Client: An aromatic target residue, a tyrosine, sits between two acidic neighbours on a helix of this bacterial DUF2383 domain-containing protein. What does that surface want from a nanobody?

The target is: MTDDKSKVISDLEYDLLTVLQNKAEAIQTYESYIEDAQQANSQPCVELLQRLREQDKQQAQEIRRHLQEVMQKGKM

The starting nanobody is: QVQLQESGGGLVQPGGSLRLSCAASGFTIRDAILYWVRQAPEKGLEWVSTIVLLAGVIYYKDSVKGRFTVSRDNAKNTLYLQMNSLKPEDAAQYYCARATKGSLGSPTTLYRGQGTQVTVSS

Predicted structure:
């Protein structure tokens, strides 16, 4: 797997990267869900899903900003 | 089984360019958290880049920003590192790596390939 000289990344770094990845997946998936709600003629669900997608985008941006500092100070 | 294989290293003059490849098998690069790291003789691993392809986000070490560019070919499940304006301090064994979470108290680690050597001679 790794050799004896490999560095260990912090759990904090891994956890934040994982949360970012999960948010990115959800944002892409919401596009399909919004189309499904439109085909169902449910404007309330369209609006809900659009709001949820926007919230995930904002949260992803906040995580990205924190990750910049974590990456620069990590012991790679 | 997870495998990473780096290639494309070589000898270049300062200011030259190289393109490294990282062919992955046993997992899909789109779904992974990936790194480029490098190691010069008698030094520890040095972070170069972190890649979260699902998010469309790539982080670079400040000293390589603007000179190095990560790209991918999803059909070939391959990650690339384009290195331009190479400097003597860029000489190192380069690895691509996948972050893996340890189990039951084990730390998160980088699983890397065998590496490919980049040499920058004056």
């Amino acid at each position: 797997m790794t050799d004896d000289k490999s560095k260990v990344i912090s759990d904090l770094e891994y956890d934040l990267l994982t949360v970012l990845q999960n948010k990115a997946e959800a944002i892409q998936t919401y596009e399909s869900y919004i189309e499904d709600a439109q085909q169902a003629n449910s404007q309330p669900c369209v609006e809900l899903l659009q709001r949820l997608r926007e919230q995930d985008k904002q949260q992803a941006q906040e995580i990205r900003r924190h990750l910049q500092e974590v990456m620069q100070k990590g012991k790679m | 089984q997870v495998q990473l294989q780096e290639s494309g290293g070589g000898l270049v003059q300062p200011g030259g360019s190289l393109r490294l490849s990282c062919a992955a098998s046993g997992f899909t690069i789109r779904d992974a958290i990936l790194y480029w790291v490098r190691q010069a003789p008698e030094k520890g691993l040095e972070w170069v880049s972190t890649i979260v392809l699902l998010a469309g986000v790539i982080y670079y070490k400040d000293s390589v920003k603007g000179r190095f560019t990560v790209s991918r070919d999803n059909a070939k499940n391959t990650l690339y590192l384009q290195m331009n304006s190479l400097k003597p301090e860029d000489a190192a064994q380069y690895y691509c790596a996948r972050a893996t979470k340890g189990s039951l108290g084990s730390p998160t680690t980088l699983y890397r390939g065998q590496g490919t050597q980049v040499t920058v001679s004056s």

Consultant: Every structure and binding verdict here comes from computation, not measurement. Numbering runs sequentially along each chain, without an antibody scheme.

Client: Start with the binder substitutions R30N/L110D. R30 in CDR1 hydrogen-bonds to target Q28, while L110 in CDR3 grazes target K7 and I9.

Consultant: Predicted affinity is about the same. Neither new residue keeps a steady contact, and binder L54 also loses its bond to Q28, so those bonds seem dispensable.

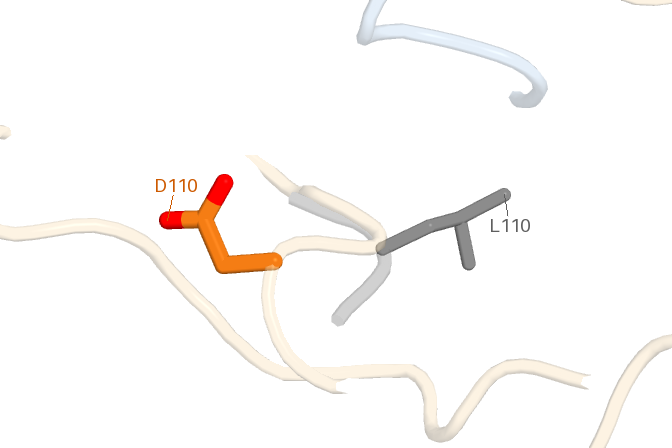
L110D is shown with the old side chain gray and the new orange; target residues, otherwise blue, are too distant to appear. Each close-up shows one of several predicted models, with close polar atoms joined by dashes; the discussion ignores those that don't recur across predictions.

Client: What about L54I/Y59D/T109S? In CDR2, L54 touches target Q21, E25 and Q28, while Y59 bonds to the target's R64 backbone and rests against L67, Q68 and M71. T109 brushes target V8.

Consultant: The design ranks level with the start. I54 trades target Q28 for A24, D59 keeps only M71, and S109 has no steady partner. New contacts elsewhere, including binder A55 bonding to target R64, may compensate.

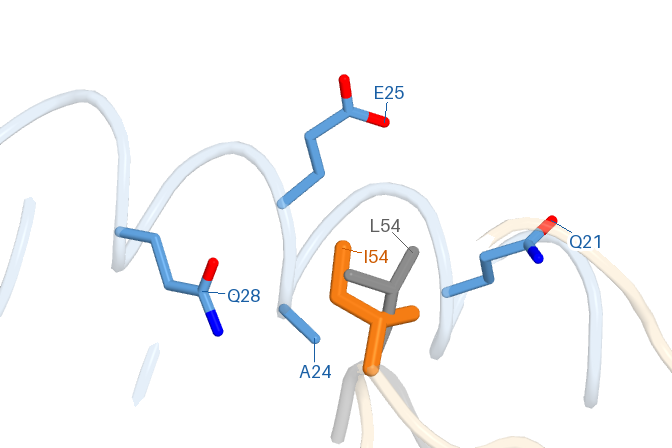
L54I is shown with target Q21, A24, E25 and Q28.

Client: And D31T/I33L in CDR1? D31's backbone bonds to target Q21, and I33 lies against target L17.

Consultant: The pair is predicted to be harmless, without any gain. T31 keeps the backbone bond, and L33 reaches target Y14 as well as L17, apparently a conservative exchange.

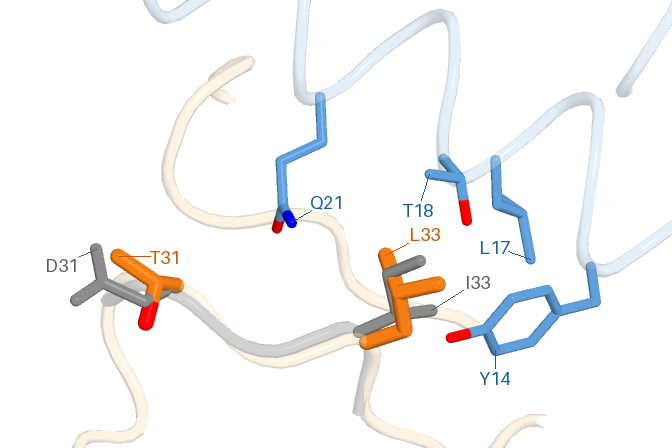
D31T/I33L is shown with target Y14, L17, T18 and Q21.

Client: In CDR3, K101 forms salt bridges with target D11 and D15 and touches Y14. T108 meets target I9 and Y14, bonding to D11 through both backbone and side chain. What does K101R/T108A do?

Consultant: It is a better predicted binder and becomes the baseline. R101 keeps both bridges, adding packing against D11 and a backbone bond to Y14. A108 loses only the side-chain bond. Arginine's broad charged group may suit the acidic pair, or alanine may fit more easily; their effects aren't separated.

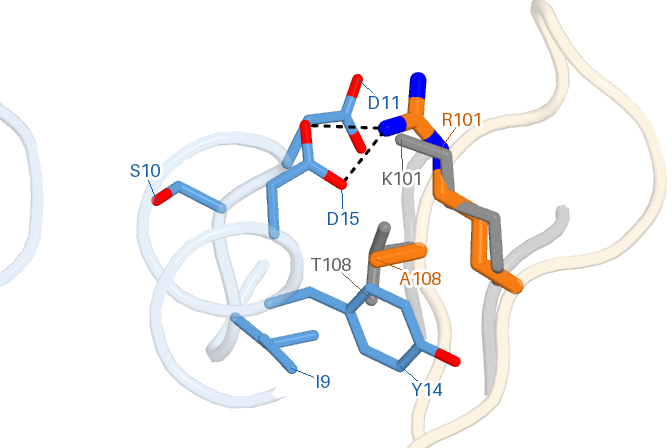
K101R/T108A is shown with target I9, S10, D11, Y14 and D15.

Client: How does L53V fare? That CDR2 leucine has no lasting target contact.

Consultant: Predicted affinity is higher, so V53 joins the baseline. It has no lasting contact either, but neighbouring V52 now meets target L17, suggesting an indirect effect on how the loop sits.

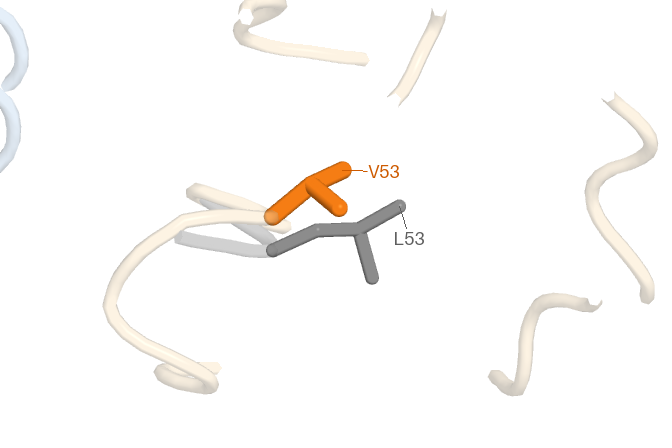
L53V is shown with no target residue near enough to draw.

Client: Then V52F, where the valine nestles against target L17 and Q21?

Consultant: It ranks far lower, and the binder cannot be placed reliably. A phenyl ring probably exceeds the space against the helix.

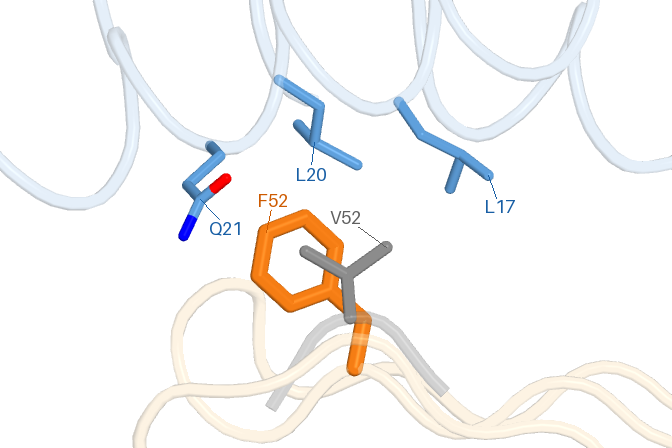
V52F is shown with target L17, L20 and Q21.

Client: Consider I33F/I58R/Y59N. I33 touches target L17, I58 has no steady partner, and Y59 spans target R64, L67, Q68 and M71.

Consultant: This is predicted to impair binding. F33 covers target Y14, L17 and T18, but N59 retains only M71, and binder Y35 and T50 leave L17. Those losses may outweigh the ring's gains.

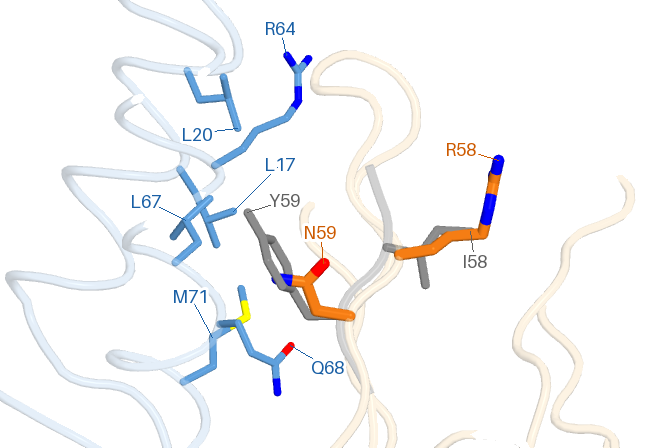
I58R/Y59N is shown with target L17, L20, R64, L67, Q68 and M71.

Client: What of D31T alone, at the backbone bond to target Q21?

Consultant: Predicted affinity is essentially unchanged. The bond persists, presumably because it needs no particular side chain.

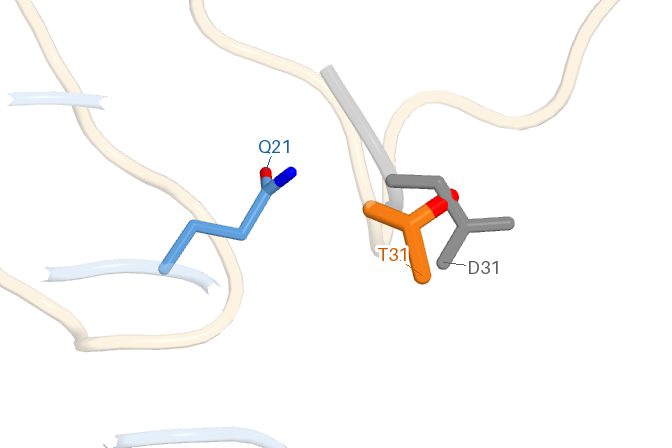
D31T is shown with target Q21.

Client: And I58R/Y59N, changing just the noncontacting isoleucine and the tyrosine lying along the target's R64 to M71 stretch?

Consultant: That is a poorer predicted binder. N59 again keeps only M71, while binder Y35 and T50 lose target L17. The setback therefore doesn't require F33. Lost packing could explain it, as could the added charge.

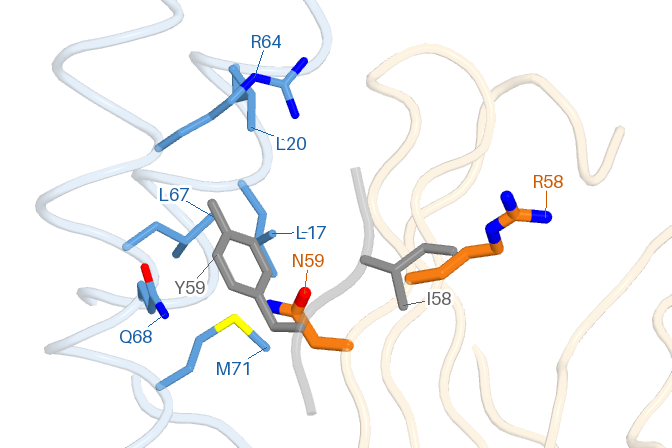
I58R/Y59N is shown beside target L17, L20, R64, L67, Q68 and M71.

Client: How about T28N/V57A? T28 in CDR1 lacks a steady contact, and V57 in CDR2 leans on target L20 and R64.

Consultant: It ranks alongside the baseline, which stays. N28 remains unengaged and A57 only skims those partners. Binder L54 gains target A24 and binder A55 bonds to R64, perhaps offsetting the loss.

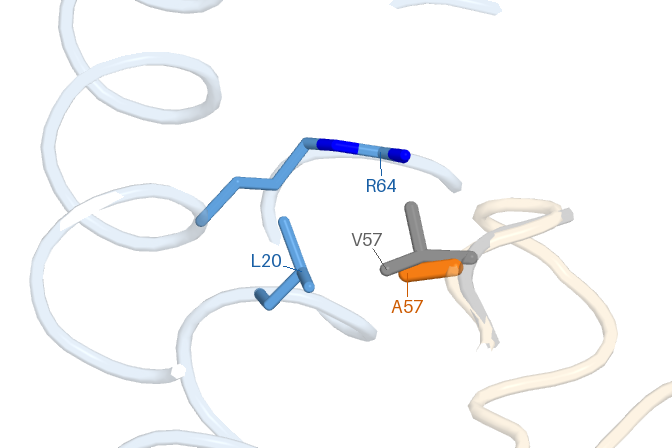
V57A is shown with target L20 and R64.

Client: A108 sits against target I9 and Y14, its backbone bonded to D11. What happens with A108Y?

Consultant: Predicted affinity is much lower. Y108 keeps the packing and bonds to I9's backbone, but the D11 bond disappears, as does binder Y35's bond to target E13. The bulk likely shifts the binder.

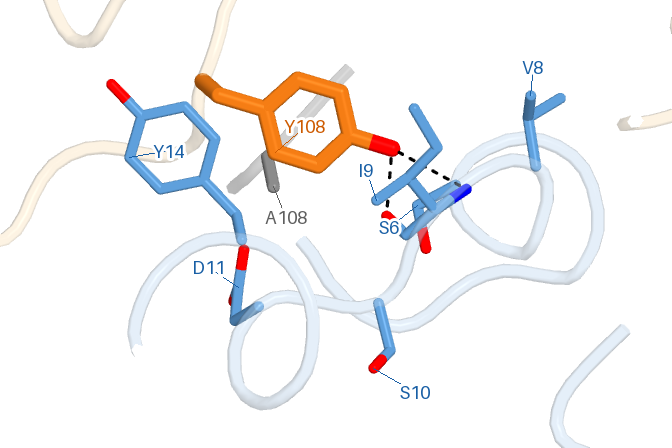
A108Y is shown with target S6, V8, I9, S10, D11 and Y14.

Client: Take R101K/A108T/T109S. R101 engages target D11, Y14 and D15, A108 meets I9, D11 and Y14, and T109 grazes I9.

Consultant: The design ranks lower. T108 regains its side-chain bond and S109 touches target K5, but K101 bridges only to D15. This supports the R101/A108 pairing without isolating either member.

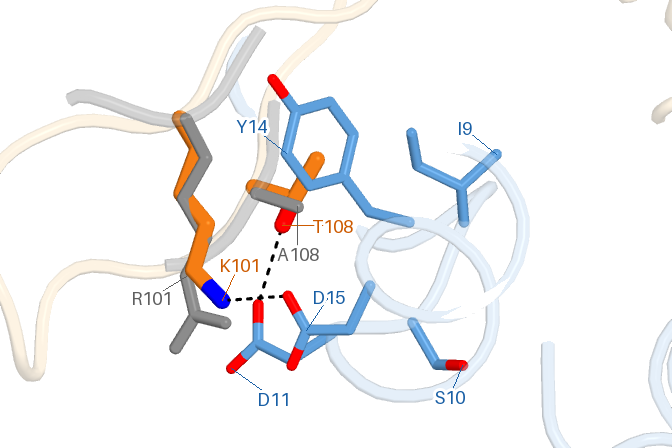
R101K/A108T is shown with target I9, S10, D11, Y14 and D15.

Client: What about T28N/I33F, replacing the unengaged threonine and the isoleucine on target L17?

Consultant: Together they are predicted to be harmful. N28 finds no steady partner. F33 spreads over target Y14, L17, T18 and Q21, yet binder Y35, T50 and V52 all lose L17. In this setting, the ring may displace its neighbours.

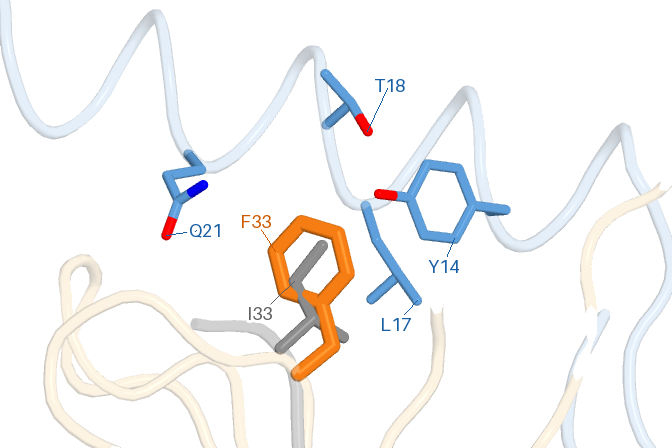
I33F is shown with target Y14, L17, T18 and Q21.

Client: And A99Y/P107K in CDR3? A99 rests on target Y14, and P107 just reaches target D11.

Consultant: It is a far poorer predicted binder. Y99 adds contacts with target V8 and I9, and K107 forms a salt bridge with D11, but binder Y35 loses its bond to target E13. Crowding near Y14 is plausible, though losing proline's rigidity could matter too.

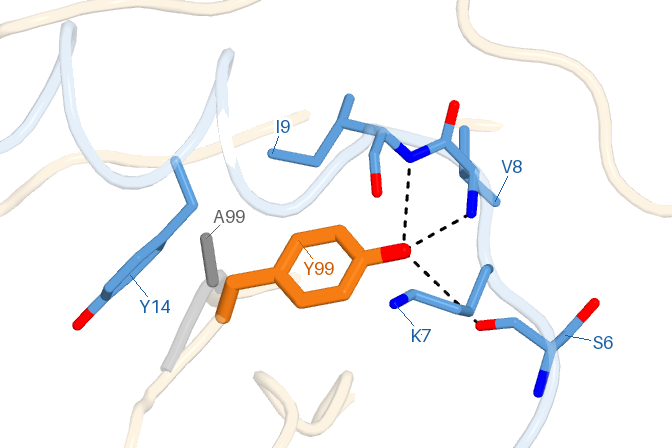
A99Y is shown with target S6, K7, V8, I9 and Y14.

Client: How does D31G/L54K/A108V compare? D31 bonds to target Q21, L54 touches Q21 and E25, and A108 contacts I9, D11 and Y14.

Consultant: It is predicted to impair binding severely. G31 keeps its bond, K54 adds one to target Q28, and V108 presses against D11. However, the bonds from binder Y35 to target E13 and binder R101 to target Y14 vanish. Branched valine may fit poorly, but the other substitutions could contribute.

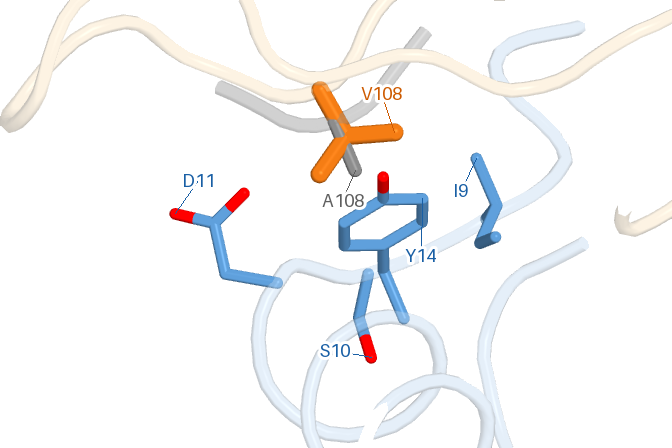
A108V is shown with target I9, S10, D11 and Y14.

Client: And I33F/V57A/Y59N? I33 touches target L17, V57 meets L20 and R64, and Y59 spans R64, L67, Q68 and M71.

Consultant: This is predicted to improve binding and becomes the baseline. F33 covers target Y14, L17, T18 and Q21, A57 only skims its partners, and N59 hydrogen-bonds to R64's backbone and Q68. Each substitution also appears in level or poorer designs, so the benefit seems to depend on the combination. Perhaps the smaller A57 lets the other two settle.

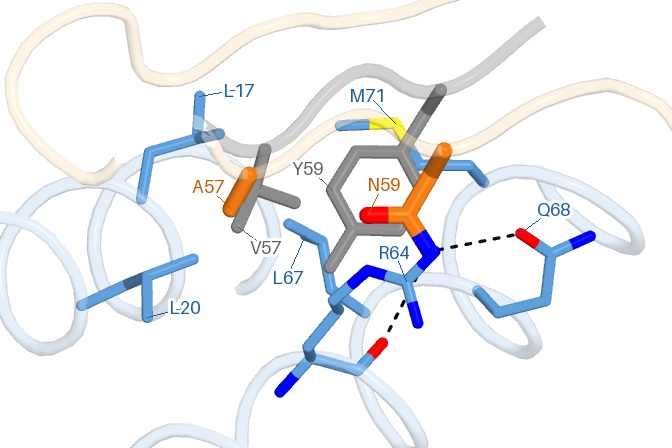
V57A/Y59N is shown with target L17, L20, R64, L67, Q68 and M71.

Client: Which design is best overall?

Consultant: That one, carrying I33F/L53V/V57A/Y59N/K101R/T108A. It ranks far higher than the start, with moderate confidence in its predicted interface.

Its sequence is: QVQLQESGGGLVQPGGSLRLSCAASGFTIRDAFLYWVRQAPEKGLEWVSTIVVLAGAINYKDSVKGRFTVSRDNAKNTLYLQMNSLKPEDAAQYYCARATRGSLGSPATLYRGQGTQVTVSS

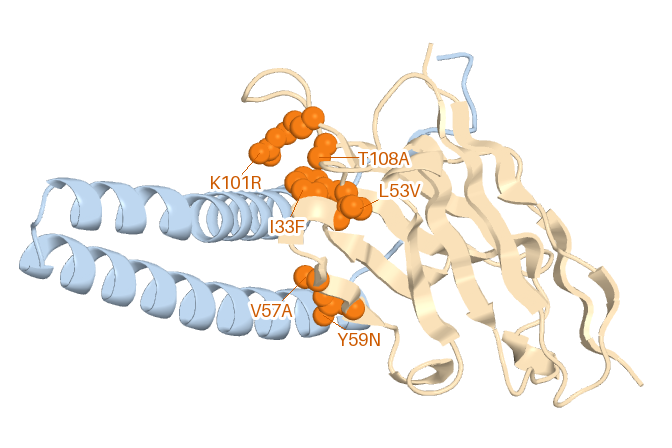
The final complex is shown with the target pale blue, the binder pale orange and the substituted side chains as orange spheres.

Client: So what does this target want?

Consultant: The predictions favor arginine at binder position 101, facing target D11 and D15, with small alanines at 99 and 108 against target Y14. Around target L17, they favor a compact binder V52, with valine beside it at 53, and binder Y35 bonded to target E13. Binder W47 and T50 cover the hydrophobic target M71. Aromatic F33, small A57 and polar N59 are favored as a set, while binder positions 30 and 31 appear more tolerant.

They argue against bulky rings at binder positions 52 and 108, and possibly 99, and against gaining contacts at the expense of those already made with target E13 and L17.